The surface this binder covers belongs to a BON domain-containing protein from Paraburkholderia. It combines the strands of a small sheet with neighboring loops and a helix rich in arginine. The binder is a minibinder of 64 residues and three helices. All structures here are models, and every effect on binding is an estimate that no experiment has tested.

Target: MKKANLIMTAICSLLALGTASAWAQNQASDATASAPVTASAPLSPKAMRTANRLLAKDVRRALVKVKDLDSTNIVVSAKNGLILLGGTVPAGDQIQLAVTTAQGVSGVREVRNGLRIRAPGQ

Starting binder: SFKELFKGLSKEEAEQFAQLIFEAFQEMLENGELKSPEARKAVVKQMEELMEAYNDHEDELESN

This is the structural model for those sequences.
């Protein structure tokens, strides 16, 4: 039986604490992106999103190579060098192994553990 | 797709929906409700796409 009520309550509490609310309502239409991007410009927002996708893919590849780690149920999310590991592993030892492996990938600044242990008989 | 799900949502609304959906998938993986390796693999892929869409949506809101 799922505890959807508890999940919704926890989400609401996090939202009330974590959000900056100083936004103008009309923010999506004027990107100024028509301004030229010079050849030596820093990464654009789109290039940063592409870099995040590539980093997540690199972390996933590294996890797959670890023979003592069941990575089939591991979720990898990357944003600006921060890796979130979600999903499940069959044993607690594998959580530590997954985190250490992700930390070793070039470009990773920090790893957040969101992994859970699934019951073996399931 | 999850990109369309988040379109037009505020940061708070998108965060609520992303976390609700993520936790539902997380419970499916934990509880063994997914009977086949293919179903589990599909759920993992959906969770990754969800997080990617959420991160993209959050970046769009913050870039302005």
């Amino acid at each position: 039986m799922k505890k959807a009520n508890l999940i919704m309550t926890a989400i609401c509490s996090l939202l009330a604490l974590g959000t900056a609310s100083a936004w103008a309502q009309n923010q999506a239409s004027d990107a100024t992106a028509s301004a030229p991007v010079t050849a030596s410009a820093p990464l654009s927002p789109k290039a940063m999103r592409t870099a995040n996708r590539l980093l997540a893919k690199d972390v996933r590849r590294a996890l797959v190579k670890v023979k003592d780690l069941d990575s089939t149920n591991i979720v990898v999310s990357a944003k600006n060098g921060l890796i979130l590991l979600g999903g499940t592993v069959p044993a607690g030892d594998q959580i530590q192994l997954a985190v250490t492996t992700a930390q070793g990938v070039s470009g990773v600044r920090e790893v957040r553990n969101g992994l859970r242990i699934r019951a073996p008989g399931q | 797709s999850f990109k369309e799900l988040f379109k037009g949502l505020s940061k708070e609304e998108a965060e609520q929906f992303a976390q609700l959906i993520f936790e539902a998938f997380q419970e499916m993986l934990e509880n063994g409700e997914l009977k086949s390796p293919e179903a589990r693999k599909a759920v993992v892929k959906q969770m990754e796409e969800l997080m990617e869409a959420y991160n993209d949506h959050e970046d769009e809101l913050e870039s302005n």

At the start, the binder's second helix meets target G87 and R116. Its third helix lies across target N73 to K79 and reaches target R49, R53 and R60. Each mutant is compared with the parent, meaning the best design so far, and changes always refer to the binder.

We begin with E15D+E48D. E15, in the second helix, has no steady target contact. E48, in the third, forms a salt bridge with target R60, packs against target V75 and hydrogen-bonds to the backbone of target V76. Predicted affinity falls sharply, and the mutant cannot be placed with confidence. Aspartate keeps the charge but may be too short for these partners, although E15D could also be responsible.

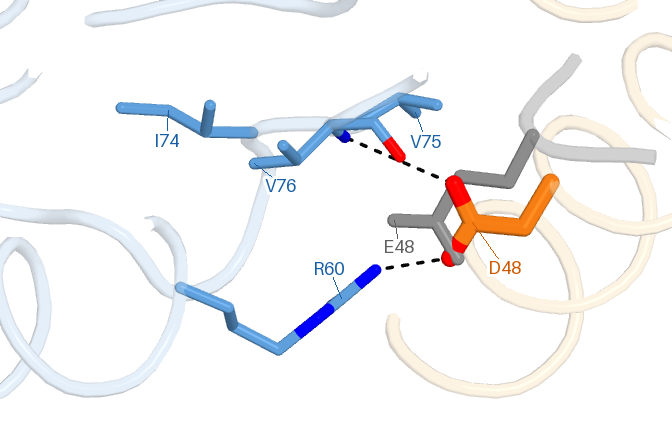
E48D beside target R60, V75 and V76, with the old side chain gray, the new one orange and target residues blue. Each close-up shows one of several predicted models, with close polar atoms joined by dashes; the description keeps to bonds found in a majority of the models.

R40E reverses a charge in the third helix, where the arginine only grazes target N73. It is predicted to destabilize the complex severely, leaving no reliable pose. So faint a contact does not explain the loss.

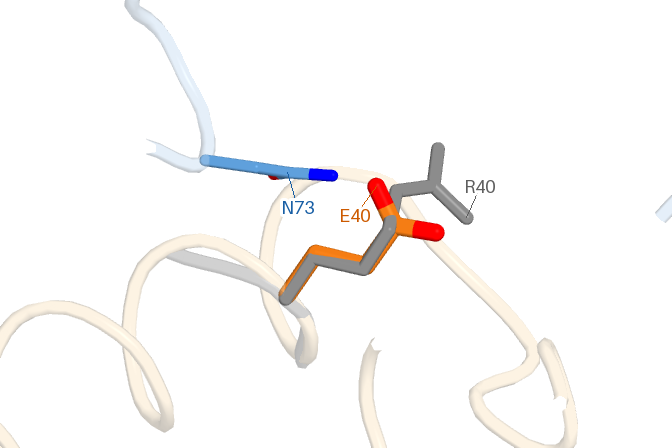
R40E beside target N73.

E48Q neutralizes the glutamate that touches target R60, V75 and V76. Predicted affinity falls. The binder shifts and Q48 merely brushes target V75. Binder E62 gains a salt bridge with target K79, but V44 leaves target V75 and E52 loses its bridge with target R53. The bridge to target R60 probably helped hold the starting pose.

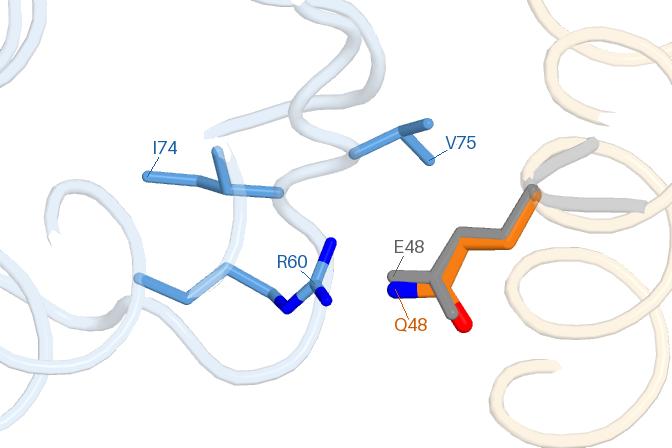
E48Q with target R60, I74 and V75.

In L20Y+M47R, the second-helix leucine hardly reaches target M8, while the third-helix methionine packs against target V75. The pair is predicted to impair binding greatly, and no dependable pose emerges. A charge against valine may be costly, as may a bulkier residue at 20; the effects cannot be separated.

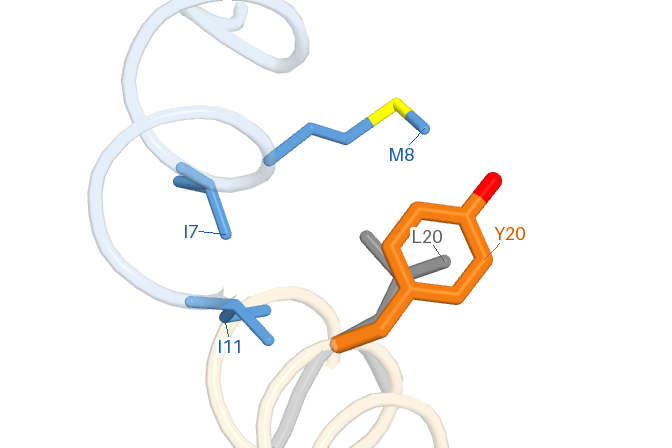
L20Y near target I7, M8 and I11.

M28D+E48I alters a second-helix methionine without steady target contact, along with the glutamate facing target R60, V75 and V76. Predicted affinity falls steeply, and the pose is uncertain. Isoleucine cannot make the polar contacts of E48, and aspartate may weaken the second helix, so either could contribute.

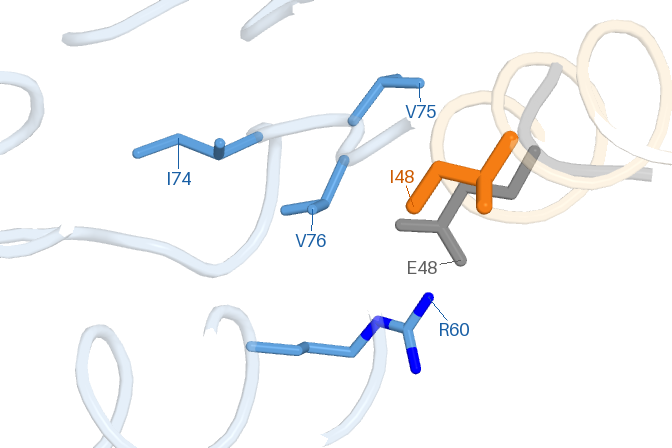
E48I with target R60, V75 and V76.

E48Q+D59I replaces that same glutamate and a third-helix aspartate that forms a salt bridge with target K79. Predicted affinity rises greatly, and this mutant becomes the parent. In a shifted pose, Q48 packs on target V75 and I59 nestles against target P45, M48 and R49. Binder Q19 now meets target W23, N55 hydrogen-bonds to the backbone of target A78, and E62 pairs with target K79, while V44 leaves target V75.

Since E48Q alone was unfavorable, D59I makes the difference in this background. Isoleucine likely suits the patch because proline, methionine and the stem of arginine all offer nonpolar surface.

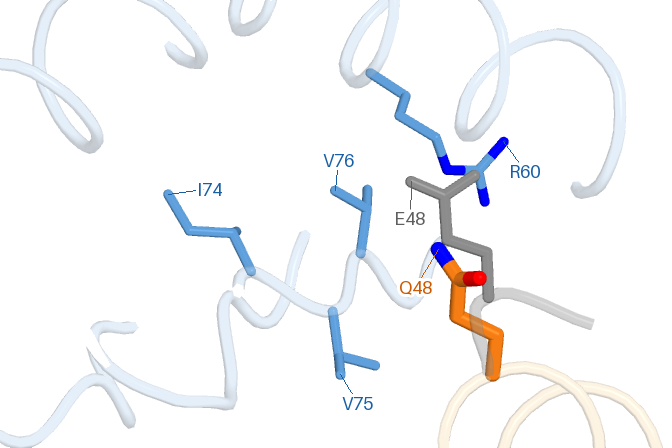
E48Q with target R60, I74, V75 and V76.

Consider Q26K+E52K. Q26, in the second helix, hydrogen-bonds to the backbone of target G87 and packs against G87 and R116. E52, in the third, packs and forms a salt bridge with target R53. The mutant is predicted to destabilize the complex strongly and has no trustworthy pose. Both lysines would face arginines, making repulsion a plausible cause.

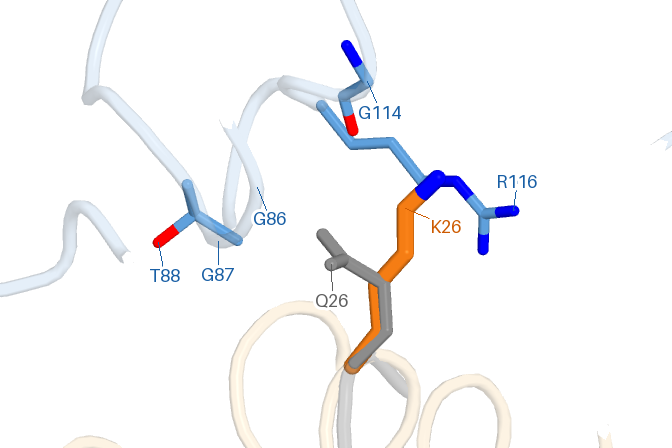
Q26K with target G87, T88 and R116.

L20F puts an aromatic ring in place of a leucine that, in this parent, rests against target L15. Predicted affinity drops a long way. F20 finds no steady contact, the binder shifts, and its E52 stops packing on target R53. The ring may fit poorly where leucine sat.

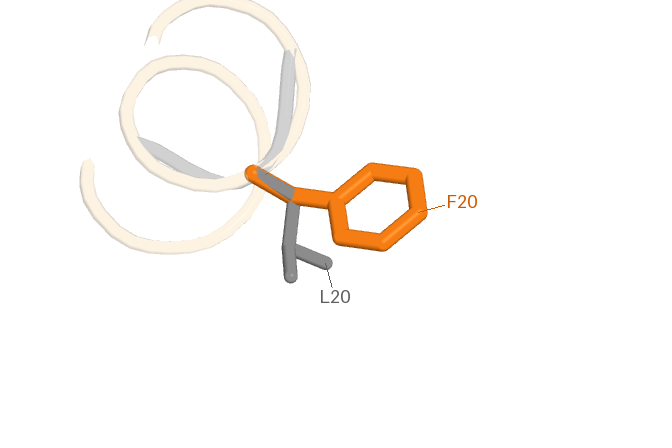
L20F, with no target residue close enough to be drawn.

L20M+E58F changes the leucine touching target L15 and a third-helix glutamate that pairs with target K79. This is predicted to impair binding. M20 has no steady partner, and F58 packs on target K79 without complementing its charge. Binder L29 gains a backbone hydrogen bond to target Q122, but E62 loses its bridge to target K79 and E52 its packing on target R53. Lost charge pairing may matter, though L20M is also a suspect.

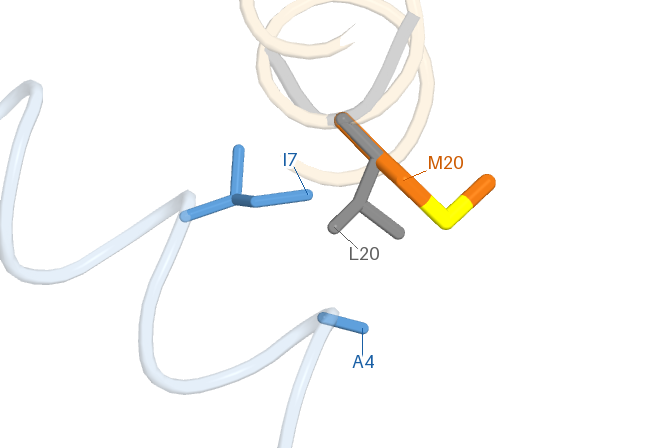
L20M near target A4 and I7.

Q19S shortens a second-helix residue that packs on target W23 and hydrogen-bonds to the backbone of target T19. Predicted affinity is essentially unchanged, so the parent stays. Serine only skims target S21, suggesting that the glutamine's contacts add little.

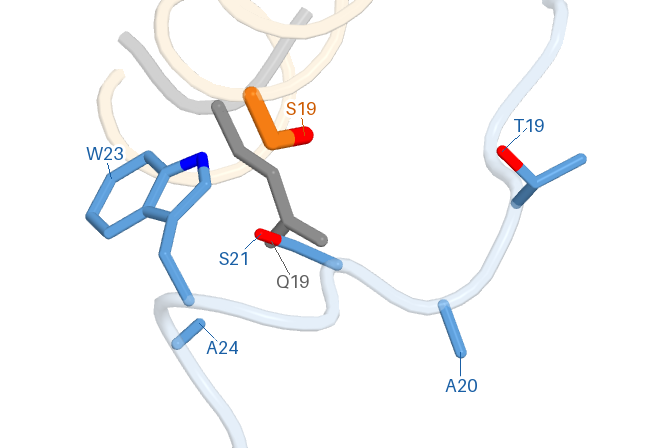
Q19S with target T19, S21 and W23.

N64Q lengthens the binder's C-terminal residue, which lies in a loop with no steady target contact. The change is predicted to stabilize the complex and is carried forward in the new parent. Q64 has no steady partner either, so the contacts leave this gain unexplained.

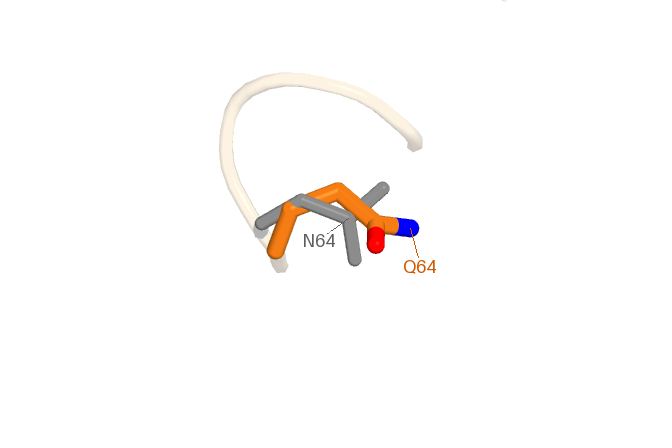
N64Q, with no target residue near enough to be shown.

R40E is now made in this parent, where the arginine lightly touches target N73 and Q122. Predicted affinity falls heavily, again without a credible pose. Arginine may support the binder's own fold or charge balance, which target contacts would not reveal.

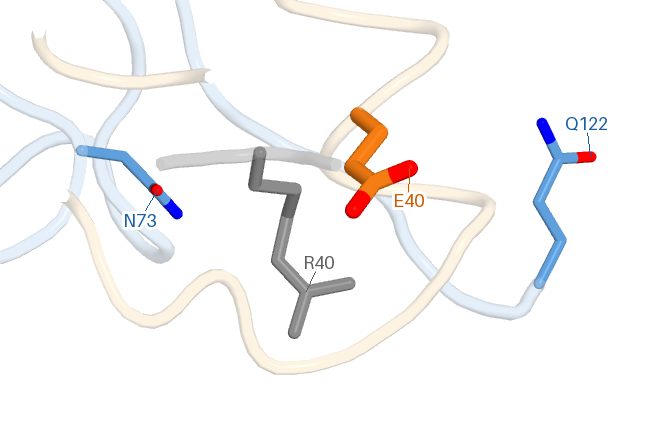
R40E with target N73 and Q122.

E52N removes the charge from a glutamate that by now scarcely reaches target R53. Predicted binding stays about level, and the change is not kept. N52 packs on target R53, while binder Q48 trades packing on target V75 for a hydrogen bond to the backbone of target V76. A negative charge at 52 appears dispensable here.

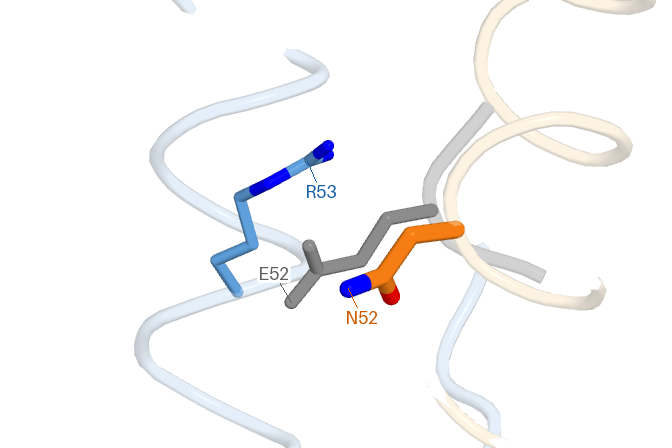
E52N beside target R53.

R40N+E62Y replaces the arginine grazing target N73 and Q122 and the third-helix glutamate paired with target K79. Together they are predicted to impair binding severely. N40 hydrogen-bonds to target N73, but Y62 has no steady partner. As the binder shifts, Q48 bonds to the backbone of target V76 and S63 meets target P45, while A18 and Y54 leave target W23. The new contacts apparently fail to repay the losses, and neither change can be singled out.

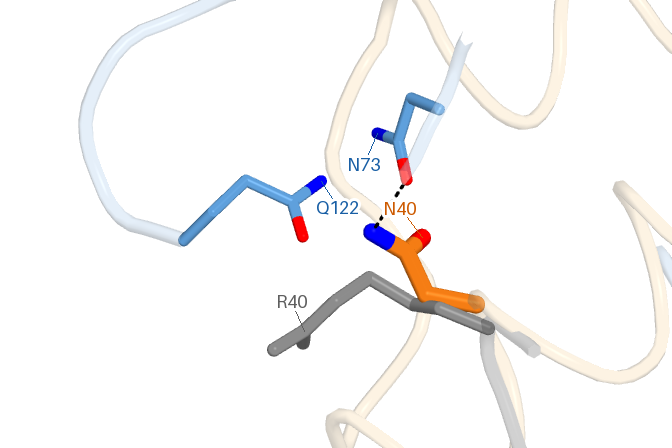
R40N with target N73 and Q122.

E58M acts alone on the glutamate that forms a salt bridge with target K79. Predicted affinity falls markedly. Methionine makes only a glancing contact with the lysine, though binder Q48 gains a hydrogen bond to the backbone of target V76. Read alongside E58F, this suggests that position 58 needs its negative charge.

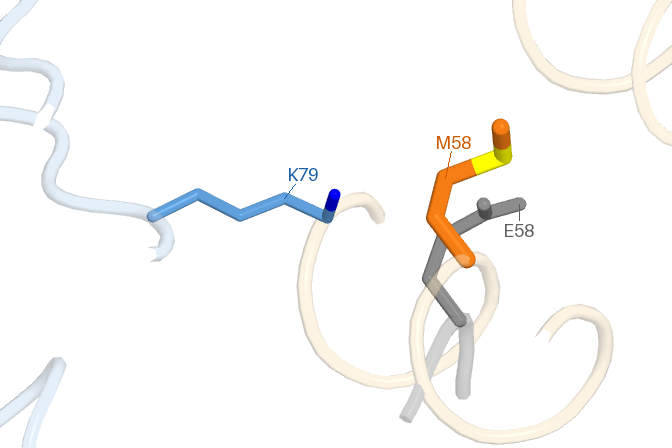
E58M beside target K79.

Q19M+F22L changes second-helix residues: Q19 packs on target W23, and F22 lightly touches target V75 and G86. The pair is predicted to destabilize the complex greatly, with no convincing pose. Position 19 tolerated serine, so suspicion leans toward the loss of the ring at 22, but neither change is tested alone.

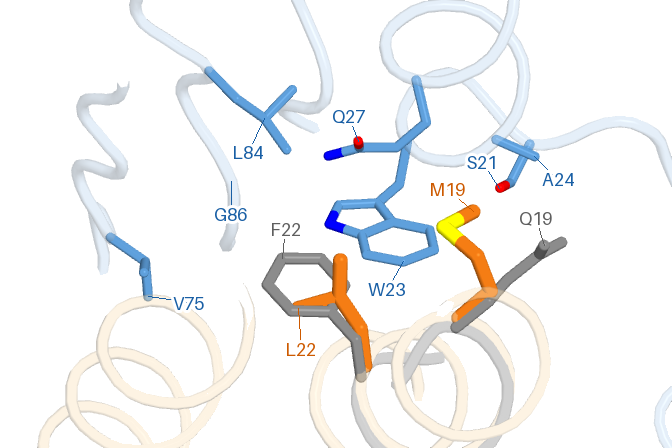
Q19M+F22L with target W23, V75, L84 and G86.

In I21M+E30W, both in the second helix, I21 has no steady target contact. E30 packs and forms a salt bridge with target R116, and shares a backbone hydrogen bond with target A119. Predicted affinity falls far below the parent's. M21 remains without a partner. W30 keeps the backbone bond, packs on target R116 and A119, and hydrogen-bonds to the backbone of target I117. Binder F22 gains packing on target L84 and G86, and Q26 bonds to the backbone of target G114. Yet both E30 and E23 cease to form bridges with target R116, which may outweigh these gains; I21M could also do harm within the binder.

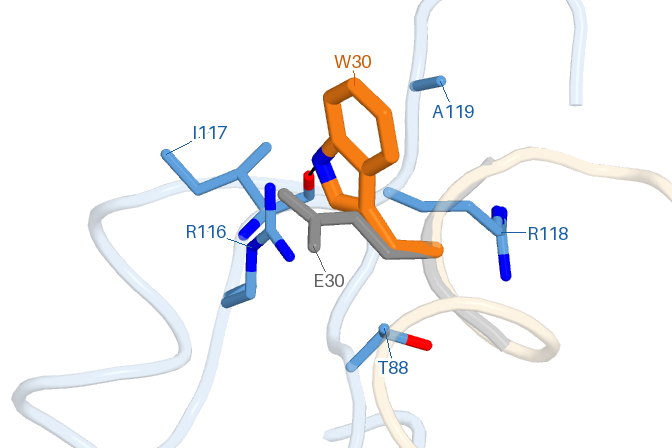
E30W with target R116, I117 and A119.

E4K+Q19E changes a first-helix glutamate with no steady target contact and the glutamine resting on target W23. Predicted affinity hardly moves, and the parent is retained. K4 also lacks a partner, and E19 still packs on target W23, probably because glutamate and glutamine are so alike in shape.

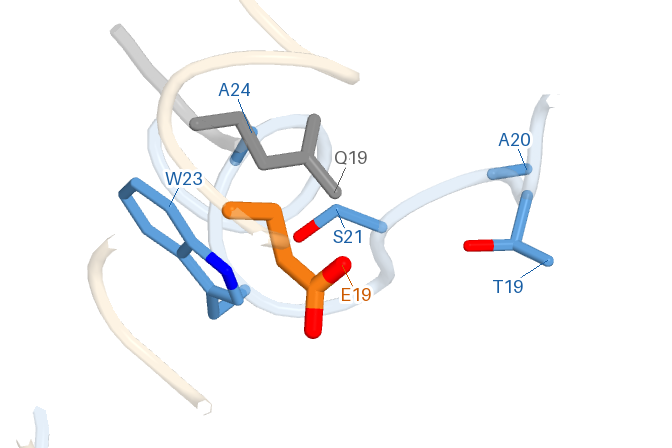
Q19E with target S21, W23 and A24.

A18W enlarges a second-helix alanine that packs against target W23. It is predicted to impair binding. W18 just reaches target L84, the pose shifts, and binder Q19, M51 and Y54 all lose their packing on target W23. The added bulk likely displaces the target's ring from its seat.

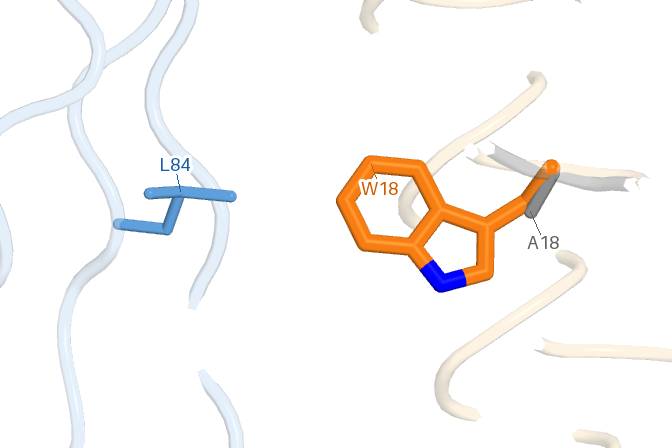
A18W near target L84.

The best design overall carries E48Q+D59I+N64Q. Its modeled interface is confident, and its predicted affinity is far above that of the start.

Best binder: SFKELFKGLSKEEAEQFAQLIFEAFQEMLENGELKSPEARKAVVKQMQELMEAYNDHEIELESQ

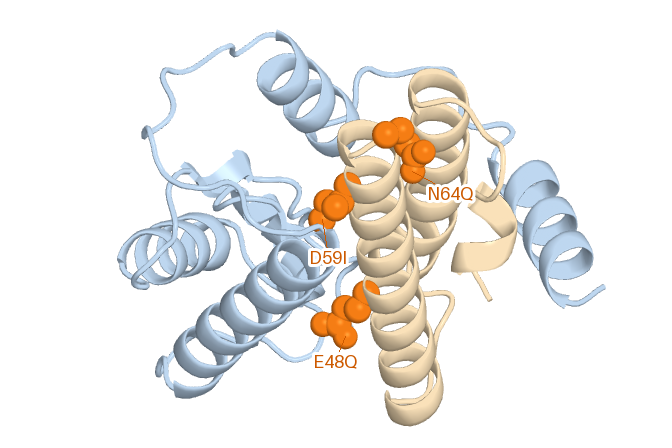
The whole final complex, with the target pale blue, the binder pale orange and side chains that differ from the start as orange spheres.

For this target, the predictions favor nonpolar packing bordered by well-placed acids. The clearest gain comes from isoleucine at binder 59, against target P45, M48 and R49. Glutamate at 58 has the most direct support among the salt bridges, and shares target K79 with E62. Binder E23 and E30 pair with target R116, though their value is not isolated.

Along the target's sheet, the favored model places binder M47 and Q48 on V75, with Q26 and N55 hydrogen-bonding to the backbone. Glutamine at 48 is favored only in company with I59. Target W23 is best met by a small residue at binder 18, alongside M51 and Y54. Positions 19 and 52 tolerate some polar substitutions.

The predictions also favor keeping binder R40, L20 and Q64, for reasons the contacts explain poorly, and more tentatively F22. They argue against bulky rings at 18 or 20, against trading salt bridges for nonpolar contact at 58 and probably 30 and 62, and, on evidence from paired changes, against lysines facing the target's arginines.